Q: A tryptophan sits among the helices of this site on a bacterial carboxymuconolactone decarboxylase-like domain-containing protein. How does the starting nanobody meet it?

Target: MKSRIDSPATIVPDATQALQALGKALFASAEQAGIPKRTLFLAYLRASQINGDSVCVDLHSRNALATGESAERLLAVSAWRETQYFNDSERSTLALSEAVTRLNDRVDPVPDEIFNEAARHFDVQALATLIAGISTANLWNRLNVSTRQIVTVSESK

Starting nanobody: QLQLVESGGGLVQAGGSLRLSCTASGSGYDMGWFRQGPGKEREFVAYISWRRGNTYYADSVKGRFTISRDNAKNTLYLQMNSLKSEDTAVYYCAALTYEGGFPGHVWGKGTRVTVSS

Co-folded model of the target and the binder:
């Protein structure tokens, strides 16, 4: 085991309860706004790949598969620009996820080209939900990466 | 998905002891106990981490409560000694899981502890 400390989610459980409430609200808002779960998990998986968070790469991949996503599409997410698997809405979501994840060390990190393309596919509520969801995925990525948490092999009964 | 079933709650007199159990349908989780007293918010009681086995306690229970687990039985325990009336609450087993979207807690349905006079 190579984690630096126990997960912050375990050590600060009141914060974890607040984050869980945030996650529930965002999934409820996405449902109301008509964002497919498939699209959410593509965004969250891409952010997690960029941040190098193995726990959330596993999480979002498993959640995507559980909602009927194909393994071929998931394997292609890291190279999505160079594949034909993703429609224009999904491509705009992946581009937005990358930009929101890579804010540092960039002039105009979420440029109008990326933001406006997402806005062509998502109304204001959906777009706000998507951005907040990507931000929440990044929060979890940072908690895991900074403490070197690793993916857990779970044994369900 | 993950199921948590608490047991061991009951009525006990102040100064007494009680042991709660929580059986989990799987292993590999950081697990703990929360409680909700009358008219109060749910509050943290104790946690035990899976990989390291470290224990964490709320200040209000340190020295009186002990969390432990039996990995062979997938069972979490809370030994509660020197019980006080303010310990009266519904006690919930919790596990930190990665199911249902983002990380968060899965909860059991709770077991009631009443500490009298």
């Amino acid at each position: 085991m190579k984690s630096r400390i126990d997960s912050p989610a375990t050590i600060v459980p009141d914060a974890t309860q607040a984050l869980q409430a945030l996650g529930k609200a965002l999934f409820a808002s996405a449902e109301q706004a008509g964002i497919p779960k498939r699209t959410l998990f593509l965004a969250y998986l891409r952010a997690s790949q960029i941040n190098g968070d193995s726990v959330c790469v596993d999480l979002h991949s498993r959640n995507a598969l559980a909602t009927g996503e194909s393994a071929e599409r998931l394997l292609a997410v890291s190279a999505w620009r160079e594949t034909q698997y993703f429609n224009d809405s999904e491509r705009s979501t992946l581009a937005l996820s990358e930009a929101v994840t890579r804010l540092n060390d960039r002039v105009d990190p979420v440029p109008d080209e990326i933001f406006n393309e997402a806005a062509r596919h998502f109304d204001v509520q959906a777009l706000a939900t998507l951005i907040a969801g990507i931000s929440t995925a990044n929060l979890w990525n940072r908690l895991n990466v900074s403490t070197r948490q690793i993916v857990t092999v779970s044994e369900s009964k | 998905q993950l199921q948590l079933v608490e047991s061991g709650g009951g009525l006990v007199q102040a100064g007494g002891s009680l042991r709660l159990s929580c059986t989990a349908s799987g292993s590999g989780y950081d697990m703990g106990w929360f409680r909700q007293g009358p008219g109060k918010e749910r509050e943290f009681v104790a946690y035990i981490s899976w990989r390291r086995g470290n224990t964490y306690y709320a200040d209000s229970v340190k020295g009186r409560f002990t969390i432990s687990r039996d990995n062979a039985k997938n069972t979490l325990y809370l030994q509660m000694n020197s019980l006080k009336s303010e310990d009266t609450a519904v006690y919930y087993c919790a596990a930190l899981t990665y199911e249902g979207g983002f990380p968060g807690h899965v909860w059991g349905k709770g077991t009631r502890v009443t500490v009298s006079s």

A: All structures and outcomes here are computed, not measured. Numbering runs sequentially along each chain, without an antibody scheme. The tryptophan, target W140, lies against F102 and P103 in the binder's third variable loop. Elsewhere, binder S49, R52, N54 and Y56 hydrogen-bond to target D6, in a loop near the N-terminus. Each variant is compared with the template, the best design so far.

Q: What does Y to T at position 47 do?

A: It ranks better and becomes the template. The tyrosine rests against target T10 and P13. Threonine keeps the P13 contact and hydrogen-bonds to the T10 backbone, so a short polar side chain seems to suit this helical stretch.

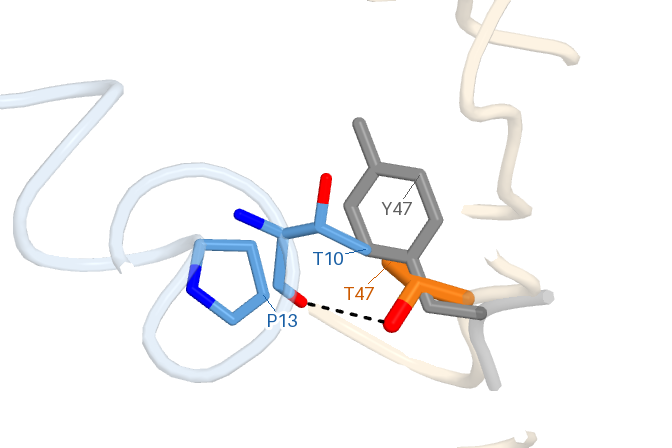
Y to T at position 47 beside target T10 and P13, with the old side chain gray, the new one orange and target residues blue. Dashes in these pictures mark polar contacts in a single prediction; the description keeps to bonds found in a majority of the models.

Q: And R to L at position 52?

A: Predicted binding is weaker, so arginine stays. It forms a salt bridge with target D6, hydrogen-bonds to the backbone of S3 and R4, and leans on I5. Leucine only touches D6, and probably suffers from having neither a charge nor a side-chain donor.

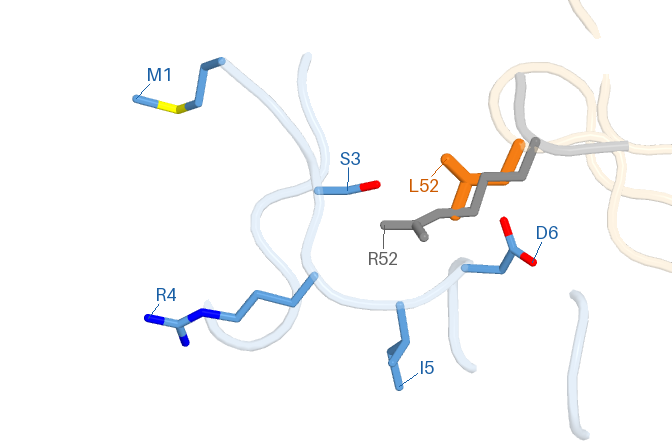
R to L at position 52, with target S3, R4, I5 and D6.

Q: What about D to Y at position 30 with S to K at position 49?

A: That is a large predicted loss, and neither is kept. Binder D30 hydrogen-bonds to target T10, and binder S49 to target D6. Larger side chains may disrupt these bonds, but the variant cannot be placed reliably, so its contacts are unknown, as is each mutation's share.

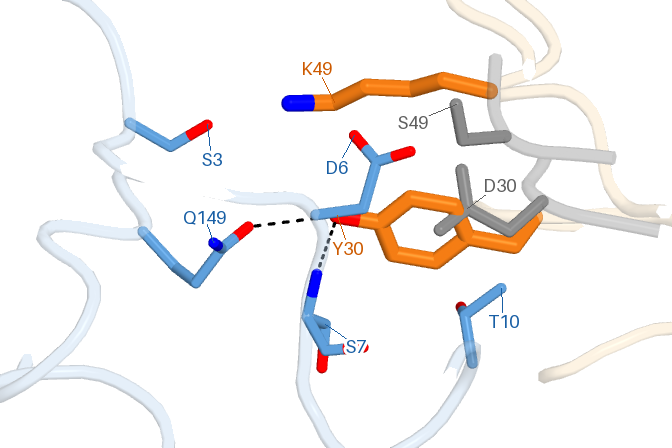
D to Y at position 30 and S to K at position 49, near target D6 and T10.

Q: How does Y to R at position 98 fare?

A: It ranks about the same, leaving the template alone. Tyrosine lies against target V55 and L59. Arginine keeps V55 and trades L59 for a salt bridge with target E155, perhaps an even exchange.

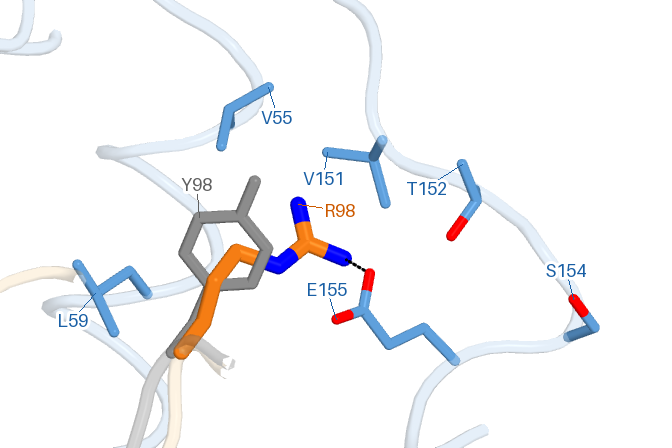
Y to R at position 98, with target V55, L59 and E155.

Q: What happens with G to Y at position 101?

A: The prediction is essentially level, and glycine stays. Its backbone hydrogen-bonds to target N63, whereas tyrosine reaches target F27 and F41. Binder F102 also loses F27, so the new aromatic contacts may merely offset what is given up.

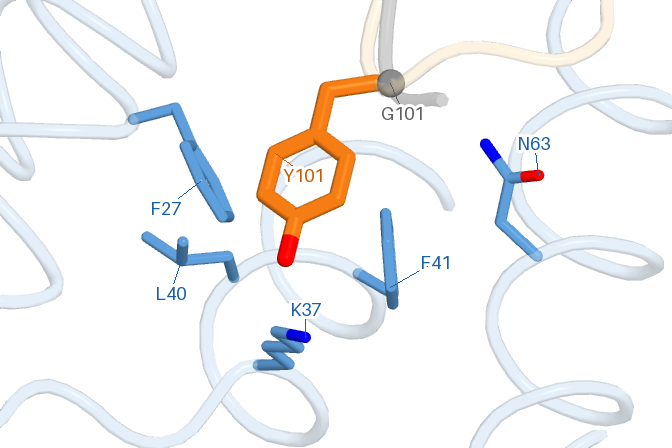
G to Y at position 101, with target F27, F41 and N63.

Q: Suppose N to S at position 54, G to Y at position 100 and G to F at position 101 come together?

A: The modelled interface improves, and all three enter the template. Serine preserves the hydrogen bond to target D6. Position 100 goes from grazing target N63 to covering G23, K24 and F27, while binder F101 exchanges the backbone bond to N63 for target F27, K37, L40 and F41. Binder F102 cedes G23 and F27, and binder H105 gains a hydrogen bond to target Q17. The new rings plausibly bury more nonpolar surface, including the lysine stems, though no mutation can be credited alone.

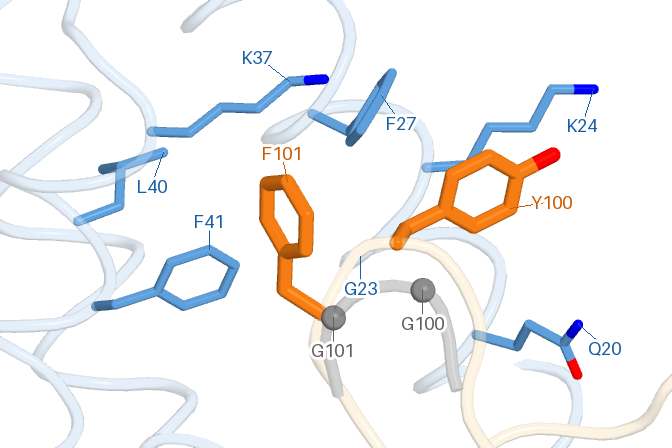
G to Y at position 100 and G to F at position 101, with target G23, K24, F27, K37, L40 and F41.

Q: What of R to E at position 51, F to G at position 101 and H to N at position 105?

A: This variant comes out far behind in the prediction and is dropped. Binder E51 hydrogen-bonds to target S3, where arginine had only glancing contacts. Glycine surrenders the packing against target F27, K37, L40 and F41. Asparagine bonds to target Q20 but loses histidine's contacts with T16 and Q17. The missing rings are a likely cause, but the effects are not separated.

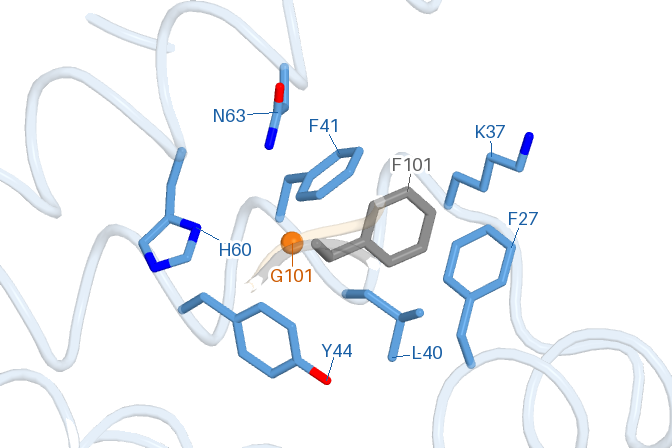
F to G at position 101, with target F27, K37, L40 and F41.

Q: And R to E at position 51 with H to F at position 105?

A: That brings a predicted gain, and both carry forward. Binder E51 only skims the target's N-terminus, while neighboring R52 gains a hydrogen bond to the target I5 backbone. Binder F105 gives up the bond to target Q17, retains T16 and its backbone bond to Q20, and adds P13. A nonpolar ring against proline could explain the gain, but so could removing a positive charge near target K2.

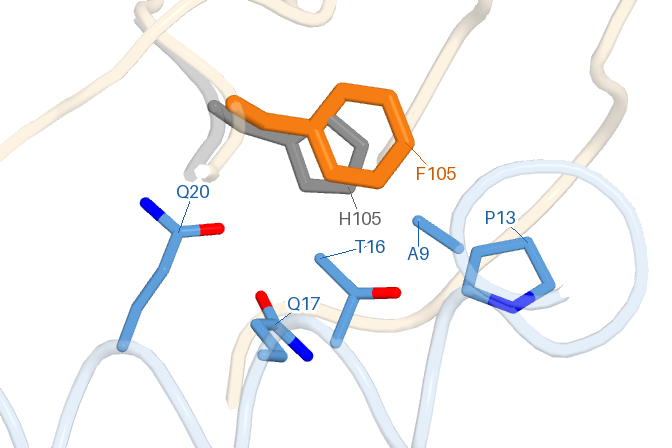
H to F at position 105, with target P13, T16, Q17 and Q20.

Q: What follows from S to H at position 27 plus Y to M at position 56?

A: The modelled interface deteriorates, so the template stands. Position 27 goes from brushing the target's tail to no lasting contact. Binder Y56 hydrogen-bonds to target D6 and rests on T10 and I11, whereas methionine scarcely reaches I11. Binder F34 also loses target P13. Removing the tyrosine seems the likelier cause, although it is not isolated.

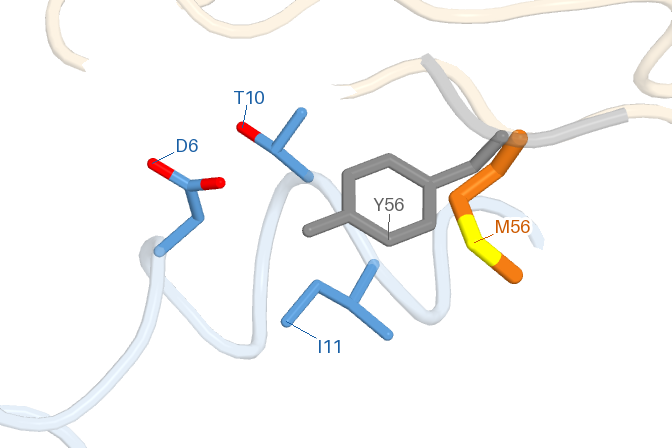
Y to M at position 56, with target D6, T10 and I11.

Q: How about F to W at position 102?

A: It ranks worse and is not kept. Tryptophan contacts the same pocket of target Y44, H60, G133, T136, A137 and W140, and adds G23. Despite some new contacts elsewhere, binder E99 loses its hydrogen bond to target Q20, and binder Y100 leaves G23 and K24. The larger ring appears to displace its loop neighbors.

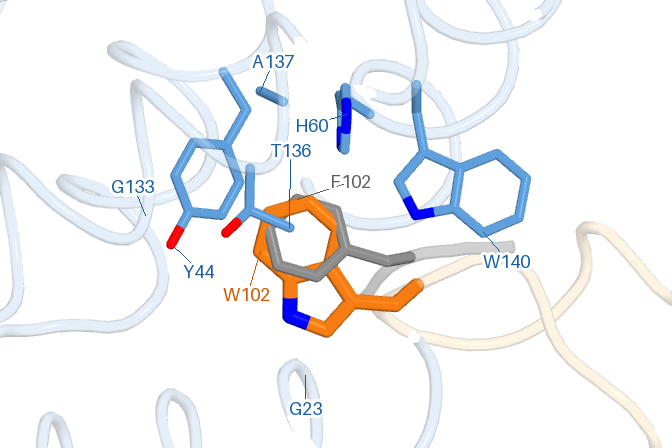
F to W at position 102, with target G23, Y44, H60 and W140.

Q: What do G to S at position 26 and S to V at position 27 do?

A: Predicted binding hardly changes, and neither is adopted. The original residues only graze the target's tail around E155 and S156, and their replacements make no persistent contact, suggesting little is at stake here.

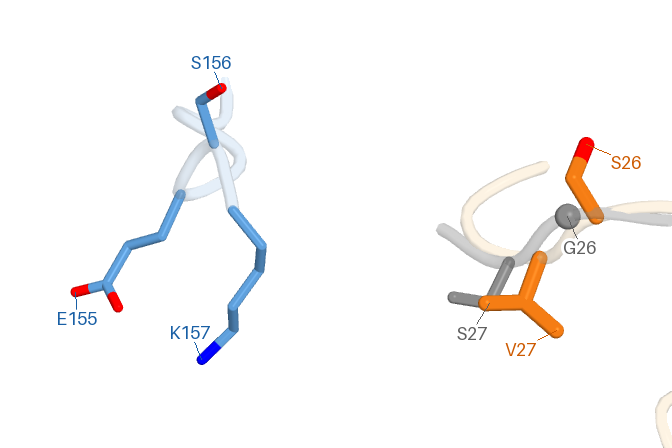
G to S at position 26 and S to V at position 27, near target E155, S156 and K157.

Q: What if R to L at position 52 is paired with F to Y at position 101?

A: The result is a predicted loss, and the template is unchanged. Leucine again touches only target D6, forfeiting the salt bridge and the hydrogen bonds to target S3 and I5. Tyrosine keeps target F27, L40 and F41 and swaps K37 for Y44. Since the leucine also ranks worse on its own, it is the probable cause, and the tyrosine's effect remains uncertain.

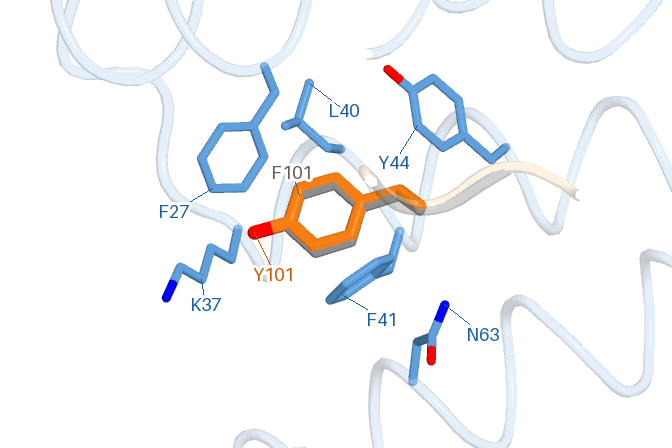
F to Y at position 101, with target F27, K37, L40, F41 and Y44.

Q: And Y to I at position 100?

A: It comes out behind in the prediction, so tyrosine remains. Isoleucine abandons target G23, K24 and F27 to lie against N63, bonding to it through the backbone. Binder F101 also loses target K37 and L40. A broad ring may cover this helix and brace its neighbor better than a branched side chain.

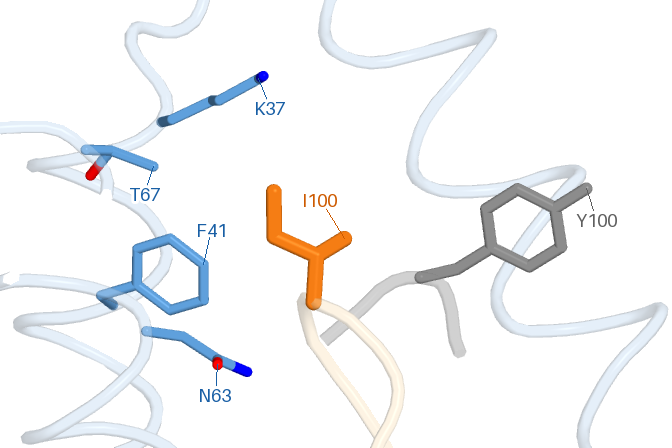
Y to I at position 100, with the old binder laid onto the new pose near target K37, F41, N63 and T67.

Q: Where does S to K at position 27 land?

A: It ranks about level, and serine stays. Serine brushes target E155 and S156, and lysine only skims E155. The opposite charges form no salt bridge, perhaps because the target's tail is too mobile to hold one.

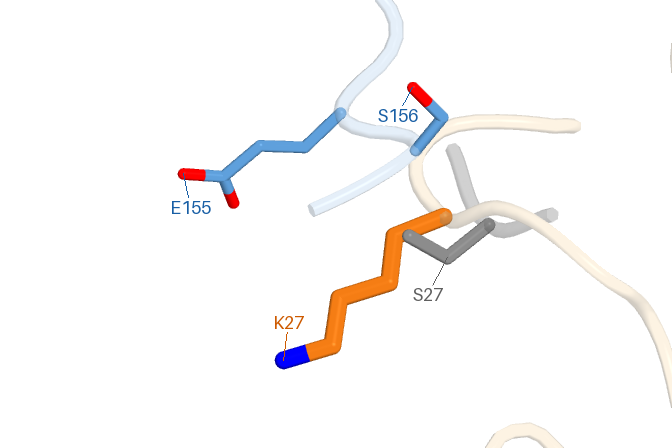
S to K at position 27, near target E155 and S156.

Q: What is the effect of F to Y at position 102?

A: Predicted binding is weaker, and phenylalanine is retained. Tyrosine leaves the pocket around target Y44, H60 and W140 and settles on target Q20, G23, K24 and F27. Binder Y100 loses G23 and K24, and binder E99 its bond to Q20. The pocket may have no room or partner for a hydroxyl, and as with tryptophan, the altered ring seems to disturb the rest of the loop.

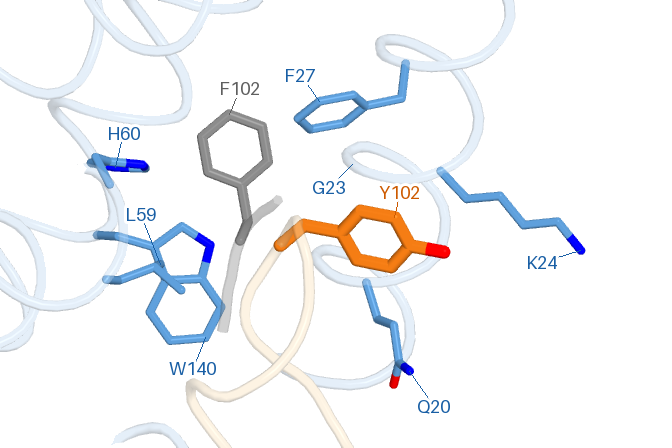
F to Y at position 102, with target Q20, G23, K24, F27, H60 and W140.

Q: How does F to T at position 105 compare?

A: The modelled interface deteriorates sharply, and the mutation is dropped. Threonine hydrogen-bonds to target Q20 but lacks the ring's contacts with P13 and T16. Although a few contacts appear elsewhere, binder E99 loses Q20 and binder Y100 slips off target G23 and K24. Together with the variant containing asparagine here, this suggests that a bond to Q20 cannot replace a ring against the helix.

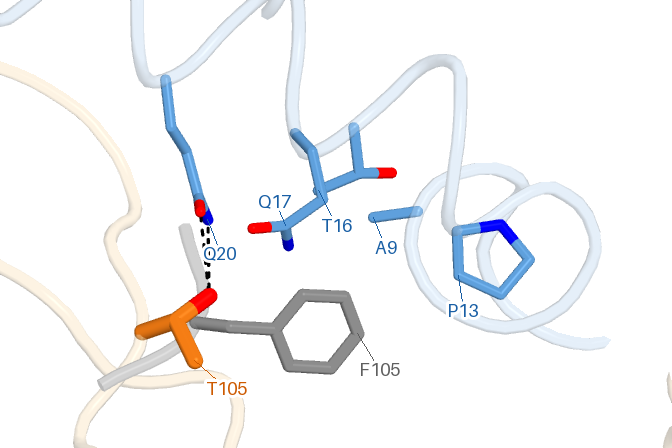
F to T at position 105, with target P13, T16 and Q20.

Q: What about Y to K at position 98?

A: It ranks worse, so tyrosine stays. In this template the tyrosine lies against target L59 and N63 and hydrogen-bonds to N63, while lysine keeps only L59. Binder E99 and Y100 also lose contacts. Arginine's salt bridge to target E155 may have compensated in the earlier template, and lysine forms no such bridge.

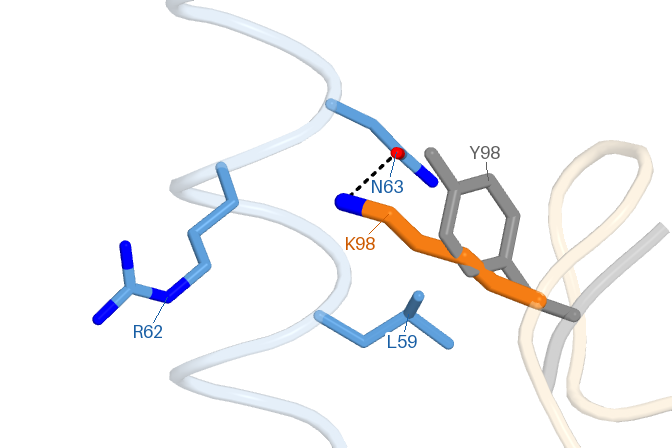
Y to K at position 98, with target L59, R62 and N63.

Q: And P to F at position 103?

A: There is no clear predicted gain or loss, and proline remains. Both side chains meet target L59 and W140, and phenylalanine adds V55. Binder E99 loses its bond to target Q20 and binder F102 loses target G133, which may cancel the extra packing.

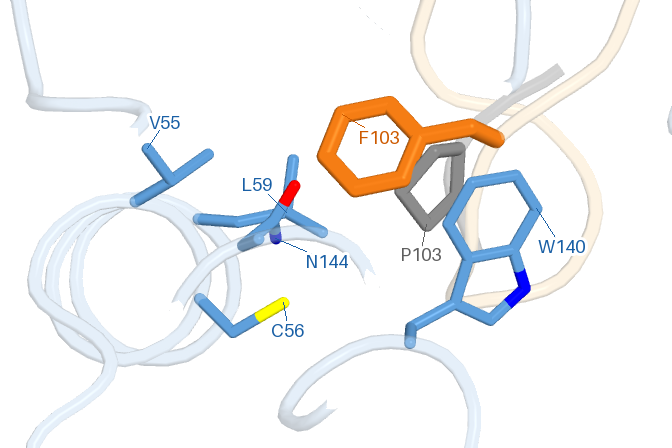
P to F at position 103, with target V55, L59 and W140.

Q: Which design ranks best overall?

A: It is the template with Y to T at position 47, R to E at position 51, N to S at position 54, G to Y at position 100, G to F at position 101 and H to F at position 105. It ranks far better than the starting nanobody, and its interface is predicted with confidence.

Final nanobody: QLQLVESGGGLVQAGGSLRLSCTASGSGYDMGWFRQGPGKEREFVATISWERGSTYYADSVKGRFTISRDNAKNTLYLQMNSLKSEDTAVYYCAALTYEYFFPGFVWGKGTRVTVSS

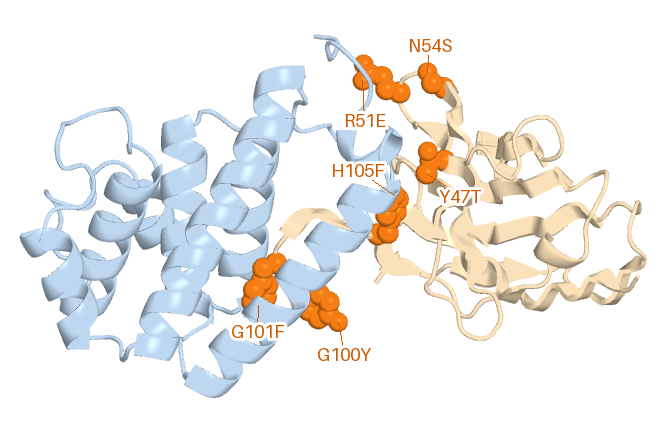
The whole final complex, with the target pale blue, the binder pale orange and the side chains that differ from the start as orange spheres.

Q: What does this target want from a binder?

A: The predictions favor a polar grip on the target's N-terminal stretch and aromatic packing against its helices. Around target D6, they favor arginine at binder position 52, supported by hydrogen-bond donors at 49, 54 and 56. Binder D30 and T47 supply short polar contacts to target T10.

On the helices, they favor binder Y100 over target G23, K24 and F27, binder F101 against target F27, L40 and F41, and binder F105 on target P13 and T16. The pocket beside target W140 prefers phenylalanine at binder position 102 to either tryptophan or tyrosine.

They disfavor leucine at 52, lysine at 98, isoleucine at 100 and a small polar residue at 105. Bulky replacements at 30 and 49, methionine at 56 and a return to glycine at 101 also look risky, though each appears only alongside other mutations. The changes at 26, 27 and 103 offer no predicted advantage.